# Mutating a minibinder against a haloacid dehalogenase-like hydrolase

The target is a haloacid dehalogenase-like hydrolase from Alphaproteobacteria.

Target sequence: MLIGIDFDNTLAGYDHVFVAAAGGRGWLPAGFEGGKRAVRDAVRGLADGELKWMELQGEVYGPRMPQAELIEGADRFLHRCRAGGVPVVVVSHKTEFGHFDPTRTRLHDAARAWMTAKGFFEPGGFAVADAFFEPTRAGKIARIKALGCDVFIDDLEEVLLDPGFPSACRRLHLAGAAAGLGHGPFASYPGWAEIHDAVFPPS

Starting binder sequence: DDDDDDDNDLYRRLYKKFKKKYDKLLEKHNKLNVAGKLTPKIVKKFLKKFRKLFKKMLVLAKLAGDKNDILYDDEDSITAS

The two are predicted to dock like this:
Amino acid sequence: MLIGIDFDNTLAGYDHVFVAAAGGRGWLPAGFEGGKRAVRDAVRGLADGELKWMELQGEVYGPRMPQAELIEGADRFLHRCRAGGVPVVVVSHKTEFGHFDPTRTRLHDAARAWMTAKGFFEPGGFAVADAFFEPTRAGKIARIKALGCDVFIDDLEEVLLDPGFPSACRRLHLAGAAAGLGHGPFASYPGWAEIHDAVFPPS
Amino acid sequence: DDDDDDDNDLYRRLYKKFKKKYDKLLEKHNKLNVAGKLTPKIVKKFLKKFRKLFKKMLVLAKLAGDKNDILYDDEDSITAS
């Protein structure tokens, strides 16, 4: 069994990074509460808000990548895969550069450096076999198929609903708070604990 | 009613024209990057052109009534499309 896992908002969490970046630019009201989606909605409401939102994404996924945190429960899942001898790959749709980022941080390199610092590839860490960063969604799906993933875990319904998605691959949706709302050709879960039990059922 | 549909088609065609210009500019940037020839001055010039083209694309997407469908159909333009 080969398990493929998405990267952004599946393994790497950015809620606090978006708040810090938008706050540092003066784009959030005092006492702001919420995560990435609340930041997006607030920033898009500003003058040139779509442009500001693209600039903010470039900053967060580029130079601020080291500030990302592993999403709760992902570490326990990865340790369980390692303990069971279940190989894991990361397959991500990611552009090479953030829009309008003056540092020109290479986003694939920043993501891989973060994973390396977290011990993703270390036999003594998470022992993830490799990571693949594809510039297009079609490229990501082709990679999932070429690797022969038996399970794929992603937060984005659009990826899991793609007509080209390999039919033999079991799709698990990391839905978060929206878990009770989705009804795709895949199971939706509120968090990594539920995904863990779906992949490694008790007994 | 037909006139509204014809206007939307015009704005979508103009959007695609500027999207092609944006993509060609990005390809030129990426070739210089691979060659190790991106200086701070060259990067600054590219970013100015990217912003200018993106603003035109945003206006056209808004006029077409397709802003969310044209630019991105999720919350993130870097990690999904």

Every structure and effect described here comes from computational prediction, not from measurement.

## N33->S and F54->Y

Problem: What happens when the starting binder, the first baseline, takes N33->S in helix 1 and F54->Y in helix 2?

Solution: Predicted stability is about unchanged, so the baseline stays. N33 only grazes target F97 and R106, while F54 rests against target L51, M54 and F100. Tyrosine keeps a ring suited to that hydrophobic patch, but the candidate's placement is too uncertain to show its contacts.

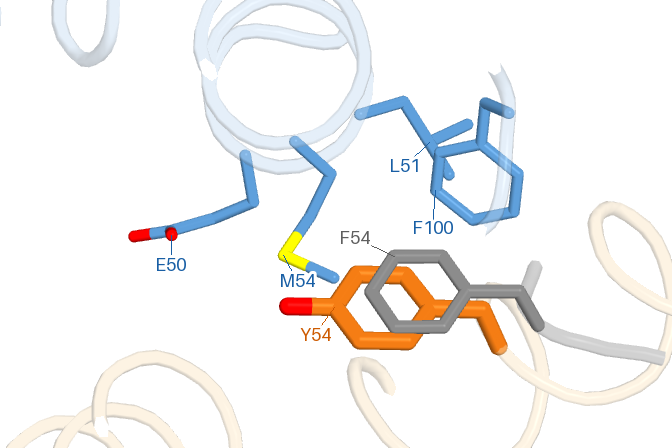
F54->Y near target L51, M54 and F100, with the old side chain gray, the new one orange and target residues blue. Each close-up shows one of several predicted models, with close polar atoms joined by dashes; the description keeps to bonds found in a majority of the models.

## F54->Q and Y72->N

Problem: What if two aromatic residues become amides, through F54->Q and, in helix 3, Y72->N?

Solution: The pair is predicted to destabilize the complex and is dropped. Y72 only brushes target R44, so losing the hydrophobic ring at 54 is the likelier cause. That is an inference, since the mutations come together and yield no reliable arrangement.

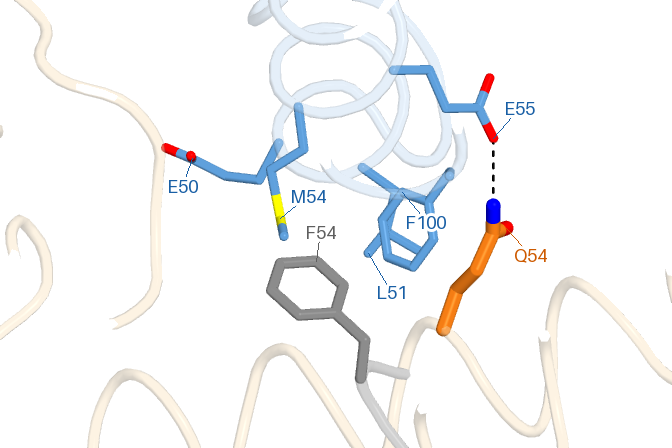
F54->Q near target L51, M54 and F100.

## N33->Q

Problem: How does lengthening an amide in helix 1, N33->Q, affect the baseline?

Solution: It is predicted to destabilize the complex, and N33 stays. Asparagine has little contact with target F97 and R106 to lose, and the candidate's position is uncertain, so the contacts offer no explanation.

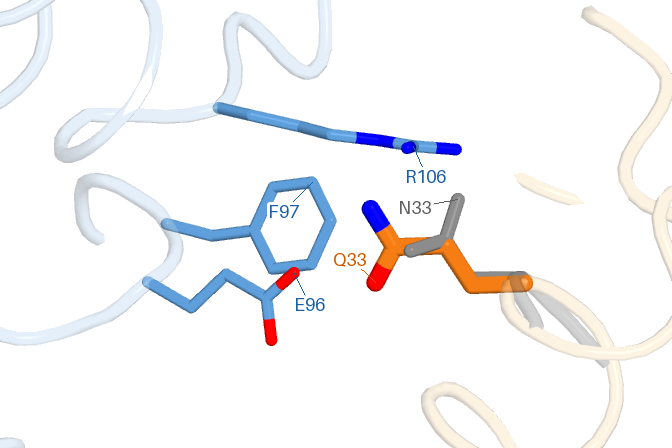
N33->Q laid onto the baseline pose, near target E96, F97 and R106.

## D74->M and S81->N

Problem: What follows from D74->M in helix 3 with S81->N at the end of the binder's tail?

Solution: Together they are predicted to stabilize the complex, and both enter the baseline. The binder repositions. Position 74 trades faint contact with target R44 and E158 for faint contact with M54 and H99, while 81 moves from target H93 and R137 toward N9, K36, D155 and L156. Binder Y22 gains contact with target H99, and binder E75 swaps its salt bridge from target R37 to R44. The gain may lie in this rearrangement, and neither mutation can be credited alone.

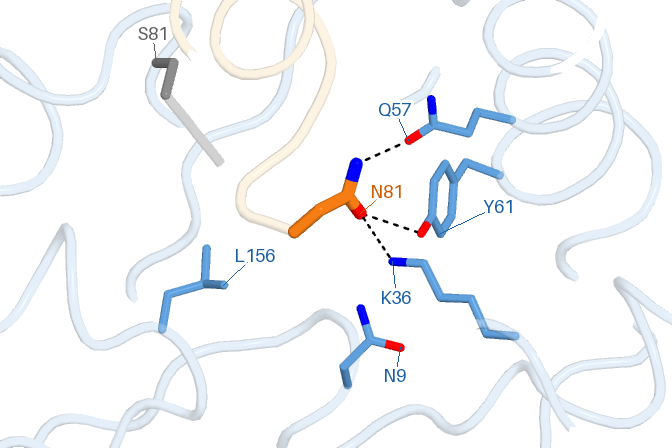
S81->N, with the old binder laid onto the new pose, near target N9, K36 and L156.

## I78->K

Problem: What does a positive charge in the tail loop, I78->K, do?

Solution: This mutation is predicted to stabilize the complex greatly and joins the baseline. I78 lies against target M54 and H99. As the binder resettles, K78 instead lies along target L156 and forms a salt bridge with E158. Lysine plausibly suits this spot because its carbon chain can cover a leucine while its tip pairs with an acid. Elsewhere, binder F54 reaches target H99 and binder Y72 reaches H93.

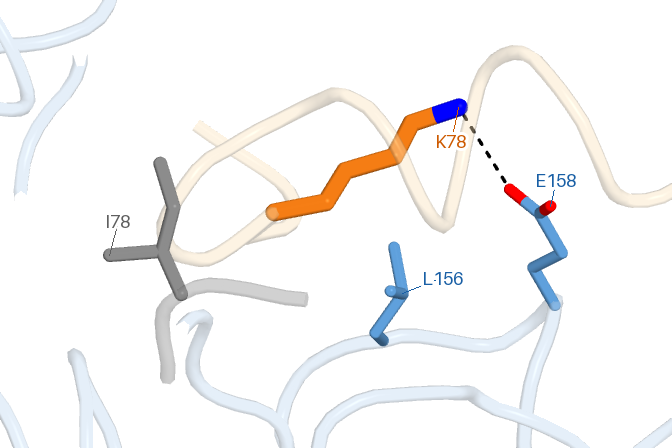
I78->K, with the old binder laid onto the new pose, near target L156 and E158.

## S77->I

Problem: How does the neighboring loop position respond to S77->I?

Solution: The prediction is a strongly destabilized complex, so serine stays. S77 hydrogen-bonds to target D8 and the backbone of H93, and its own backbone bonds to target Q57 and Y61. Isoleucine has no hydroxyl and may crowd this polar site, although its placement is unresolved.

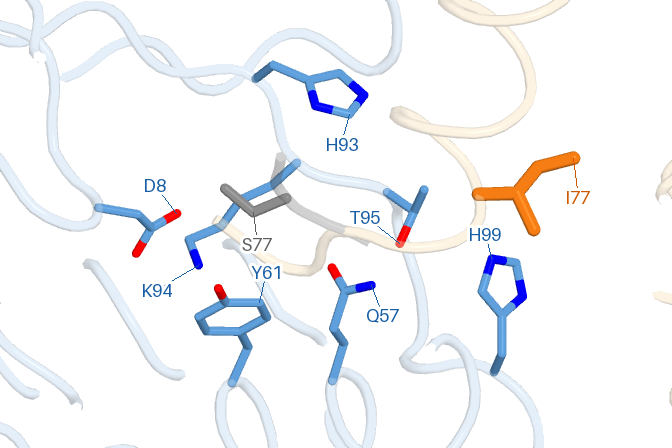
S77->I laid onto the baseline pose, near target D8, Q57, Y61 and H93.

## Y22->F and L47->I

Problem: What is the effect of Y22->F in helix 1 with L47->I in helix 2?

Solution: These mutations are predicted to destabilize the complex severely, and neither is kept. Y22 now only skims target H99, whereas L47 nestles against target F100, P102 and R104. Isoleucine branches closer to the backbone and may fit that surface poorly, but with no dependable pose, the lost hydroxyl at 22 cannot be excluded.

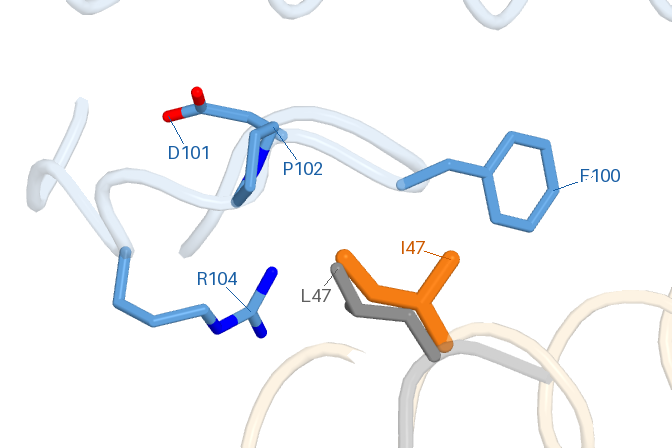
L47->I laid onto the baseline pose, near target F100, P102 and R104.

## K67->L

Problem: What comes of a hydrophobic residue in helix 3, K67->L?

Solution: A large destabilization is predicted, and the baseline stands. K67 forms a salt bridge with target E50 in the starting design but has no consistent partner in this baseline. The candidate cannot be placed reliably, and contacts do not account for the loss.

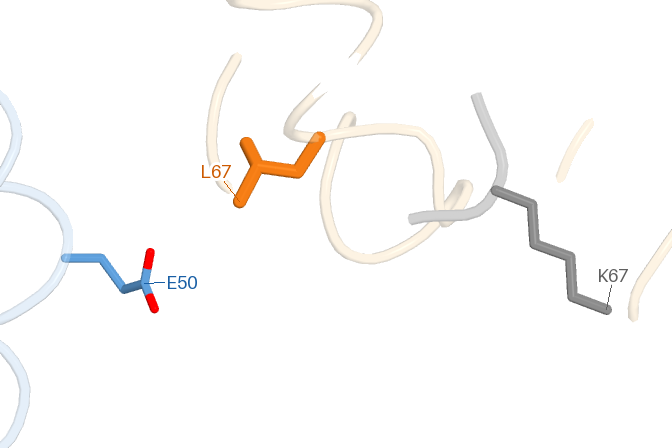
K67->L laid onto the baseline pose, near target E50.

## M74->G and T79->S

Problem: What if two side chains shrink, with M74->G in helix 3 and T79->S in the tail?

Solution: The candidate is predicted to destabilize the complex sharply and is discarded. M74 makes a backbone hydrogen bond to target H99, while T79 sits against target D8 and N9 and bonds to N9 and K36. Afterward, G74 merely grazes target L156 and E158, and S79 has no lasting partner. The whole binder moves, and its H29 and V43 lose target R104. Glycine's flexibility or the missing threonine methyl could be responsible.

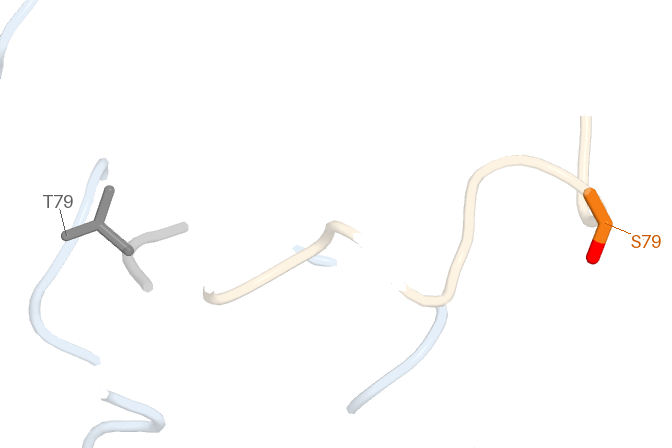
T79->S, with the old binder laid onto the new pose and no target residue close enough to draw.

## D76->E

Problem: How does a longer acid in the tail, D76->E, fare?

Solution: The extension is predicted to stabilize the complex and becomes part of the baseline. D76 touches target G98, H99 and L107 amid several hydrogen bonds. E76 retains those contacts and its bonds to the backbones of target T95 and H99. It gives up the other bonds but adds packing against target M54, Q57 and G58, suggesting that the extra methylene fills the site better.

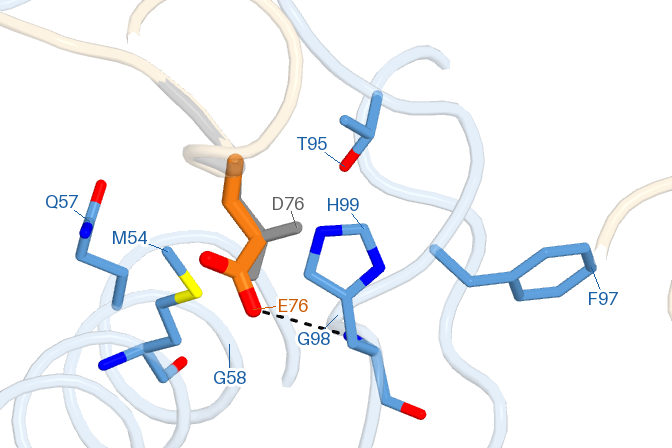
D76->E near target M54, Q57, G58, T95 and H99.

## K55->R and T79->G

Problem: What results from K55->R in helix 2 with T79->G in the tail?

Solution: The complex is predicted to be much less stable, so both are dropped. R55 reproduces lysine's salt bridge to target D48 and its contact with L51. G79, however, loses threonine's packing and its hydrogen bonds to target N9 and K36. That makes 79 the likelier culprit, though it is not tested alone.

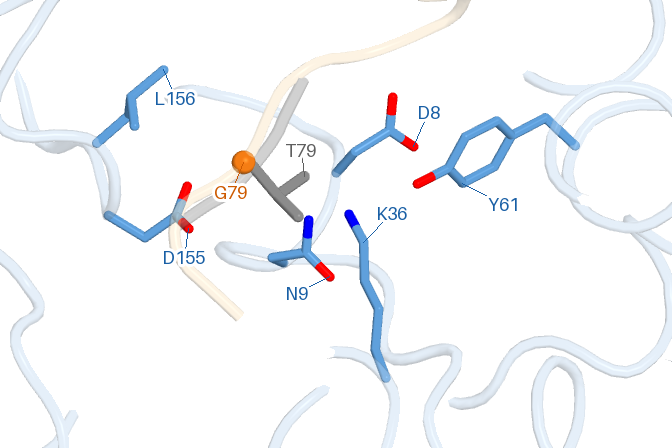
T79->G near target D8, N9 and K36.

## N33->Q and N68->D

Problem: What does N33->Q do on the current baseline when paired with N68->D in helix 3?

Solution: This combination is predicted to stabilize the complex, and both mutations carry forward. Where N33 makes only glancing contact, Q33 lies against target F97 and hydrogen-bonds to R106 and the backbone of R104. Position 68 remains marginal near target R137, though its new negative charge may complement that arginine. Since N33->Q alone is unfavorable on the earlier baseline, any benefit from its reach seems to depend on the intervening mutations or on D68.

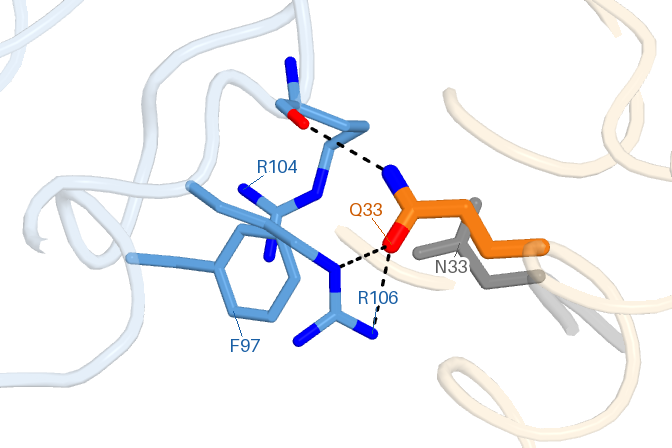
N33->Q near target F97, R104 and R106.

## R51->K

Problem: What happens when one positive residue replaces another in helix 2, R51->K?

Solution: The swap is predicted to destabilize the complex heavily, and arginine remains. R51 forms a salt bridge with target E55 and leans against F100. Lysine keeps the charge but lacks the reach and flat guanidinium group that may let arginine do both. Its own contacts are uncertain.

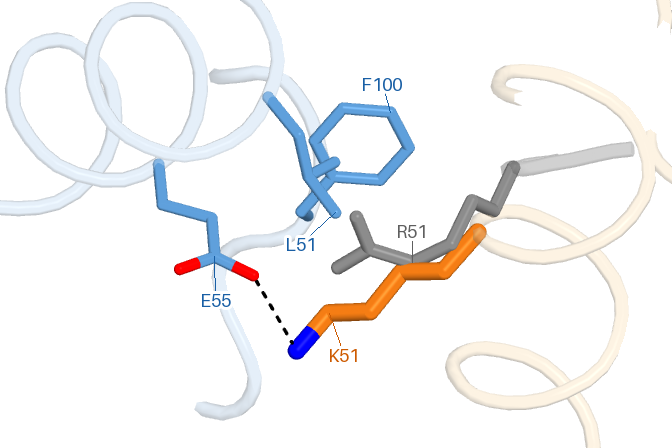
R51->K near target L51, E55 and F100.

## R51->K and S77->I

Problem: How do R51->K and S77->I behave together?

Solution: Strong destabilization is predicted, leaving the baseline unchanged. Binder R51 still pairs with target E55, and S77 still bonds to target D8, in that baseline. The candidate has no trustworthy pose, and as expected from the single mutations, neither makes up for the other.

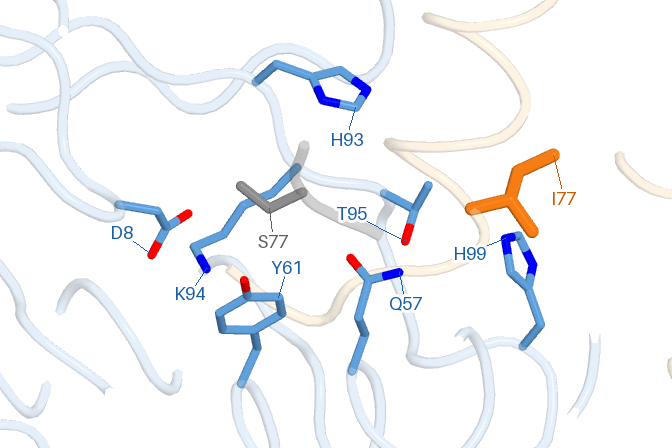
S77->I laid onto the baseline pose, near target D8, Q57, Y61 and H93.

## K55->R and L71->R

Problem: What is the effect of two arginines, K55->R in helix 2 and L71->R in helix 3?

Solution: They are predicted to destabilize the complex considerably and are not kept. R55 retains contact with target L51 and adds a salt bridge to D48. Unlike L71, which has no regular partner, R71 pairs with target E50, but it also approaches the positive R44. The binder moves, and its L26 loses target F97. Repulsion and displacement may outweigh the new salt bridges.

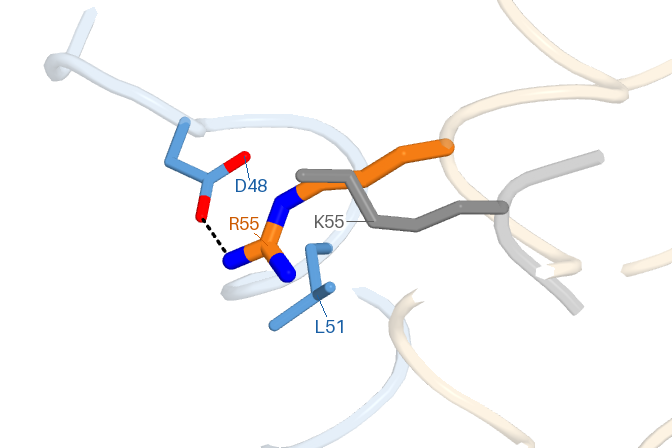
K55->R near target D48 and L51.

## L71->R

Problem: What does L71->R do alone?

Solution: By itself it is predicted to destabilize the complex greatly, so leucine stays. This mutation could therefore account for the preceding result. L71 has no stable target contact to lose, and repulsion from target R44 is plausible, but the candidate's uncertain placement leaves that unconfirmed.

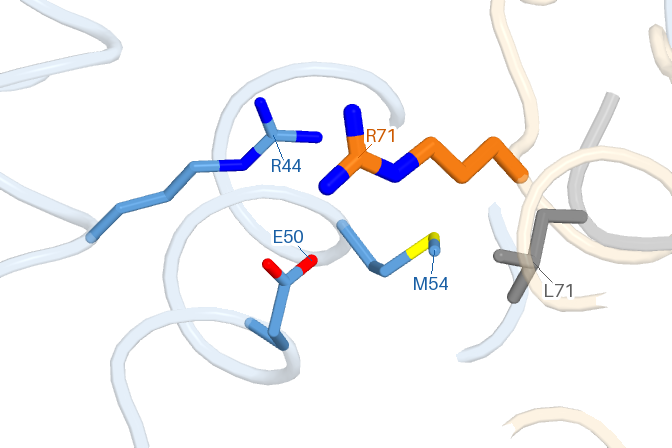
L71->R laid onto the baseline pose, near target R44, E50 and M54.

## The final design

The best design carries N33->Q, N68->D, D74->M, D76->E, I78->K and S81->N. Its interface is modelled with confidence, and its complex is predicted to be far more stable than the starting one.

Final binder sequence: DDDDDDDNDLYRRLYKKFKKKYDKLLEKHNKLQVAGKLTPKIVKKFLKKFRKLFKKMLVLAKLAGDKDDILYDMEESKTAN

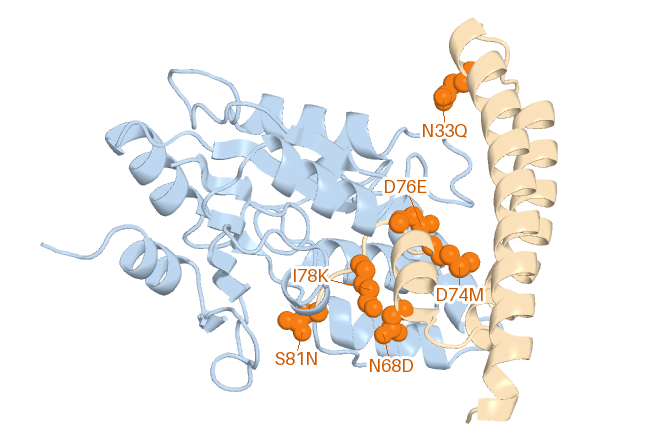
The final complex, with the target pale blue, the binder pale orange and side chains that differ from the start as orange spheres.

## What this target wants from a binder

The predictions favor helices that cover the target's 97 to 106 loop and the nearby L51 and M54. On the binder, that means leucine at 47 against target F100 and P102, an aromatic ring at 54, and arginine at 51 to pair with target E55. Glutamine at 33 reaches target R104 and R106, but is favored only in the later design, alongside D68.

In the binder's tail, they favor glutamate at 76 against target M54 and H99, a small hydroxyl at 77 for target D8, lysine at 78 for target L156 and E158, and threonine at 79 beside target N9 and K36.

They disfavor lysine at 51, isoleucine at 77, leucine at 67 and arginine at 71. With less certainty, because these come only in pairs, they also argue against isoleucine at 47, glutamine at 54 and smaller residues at 79.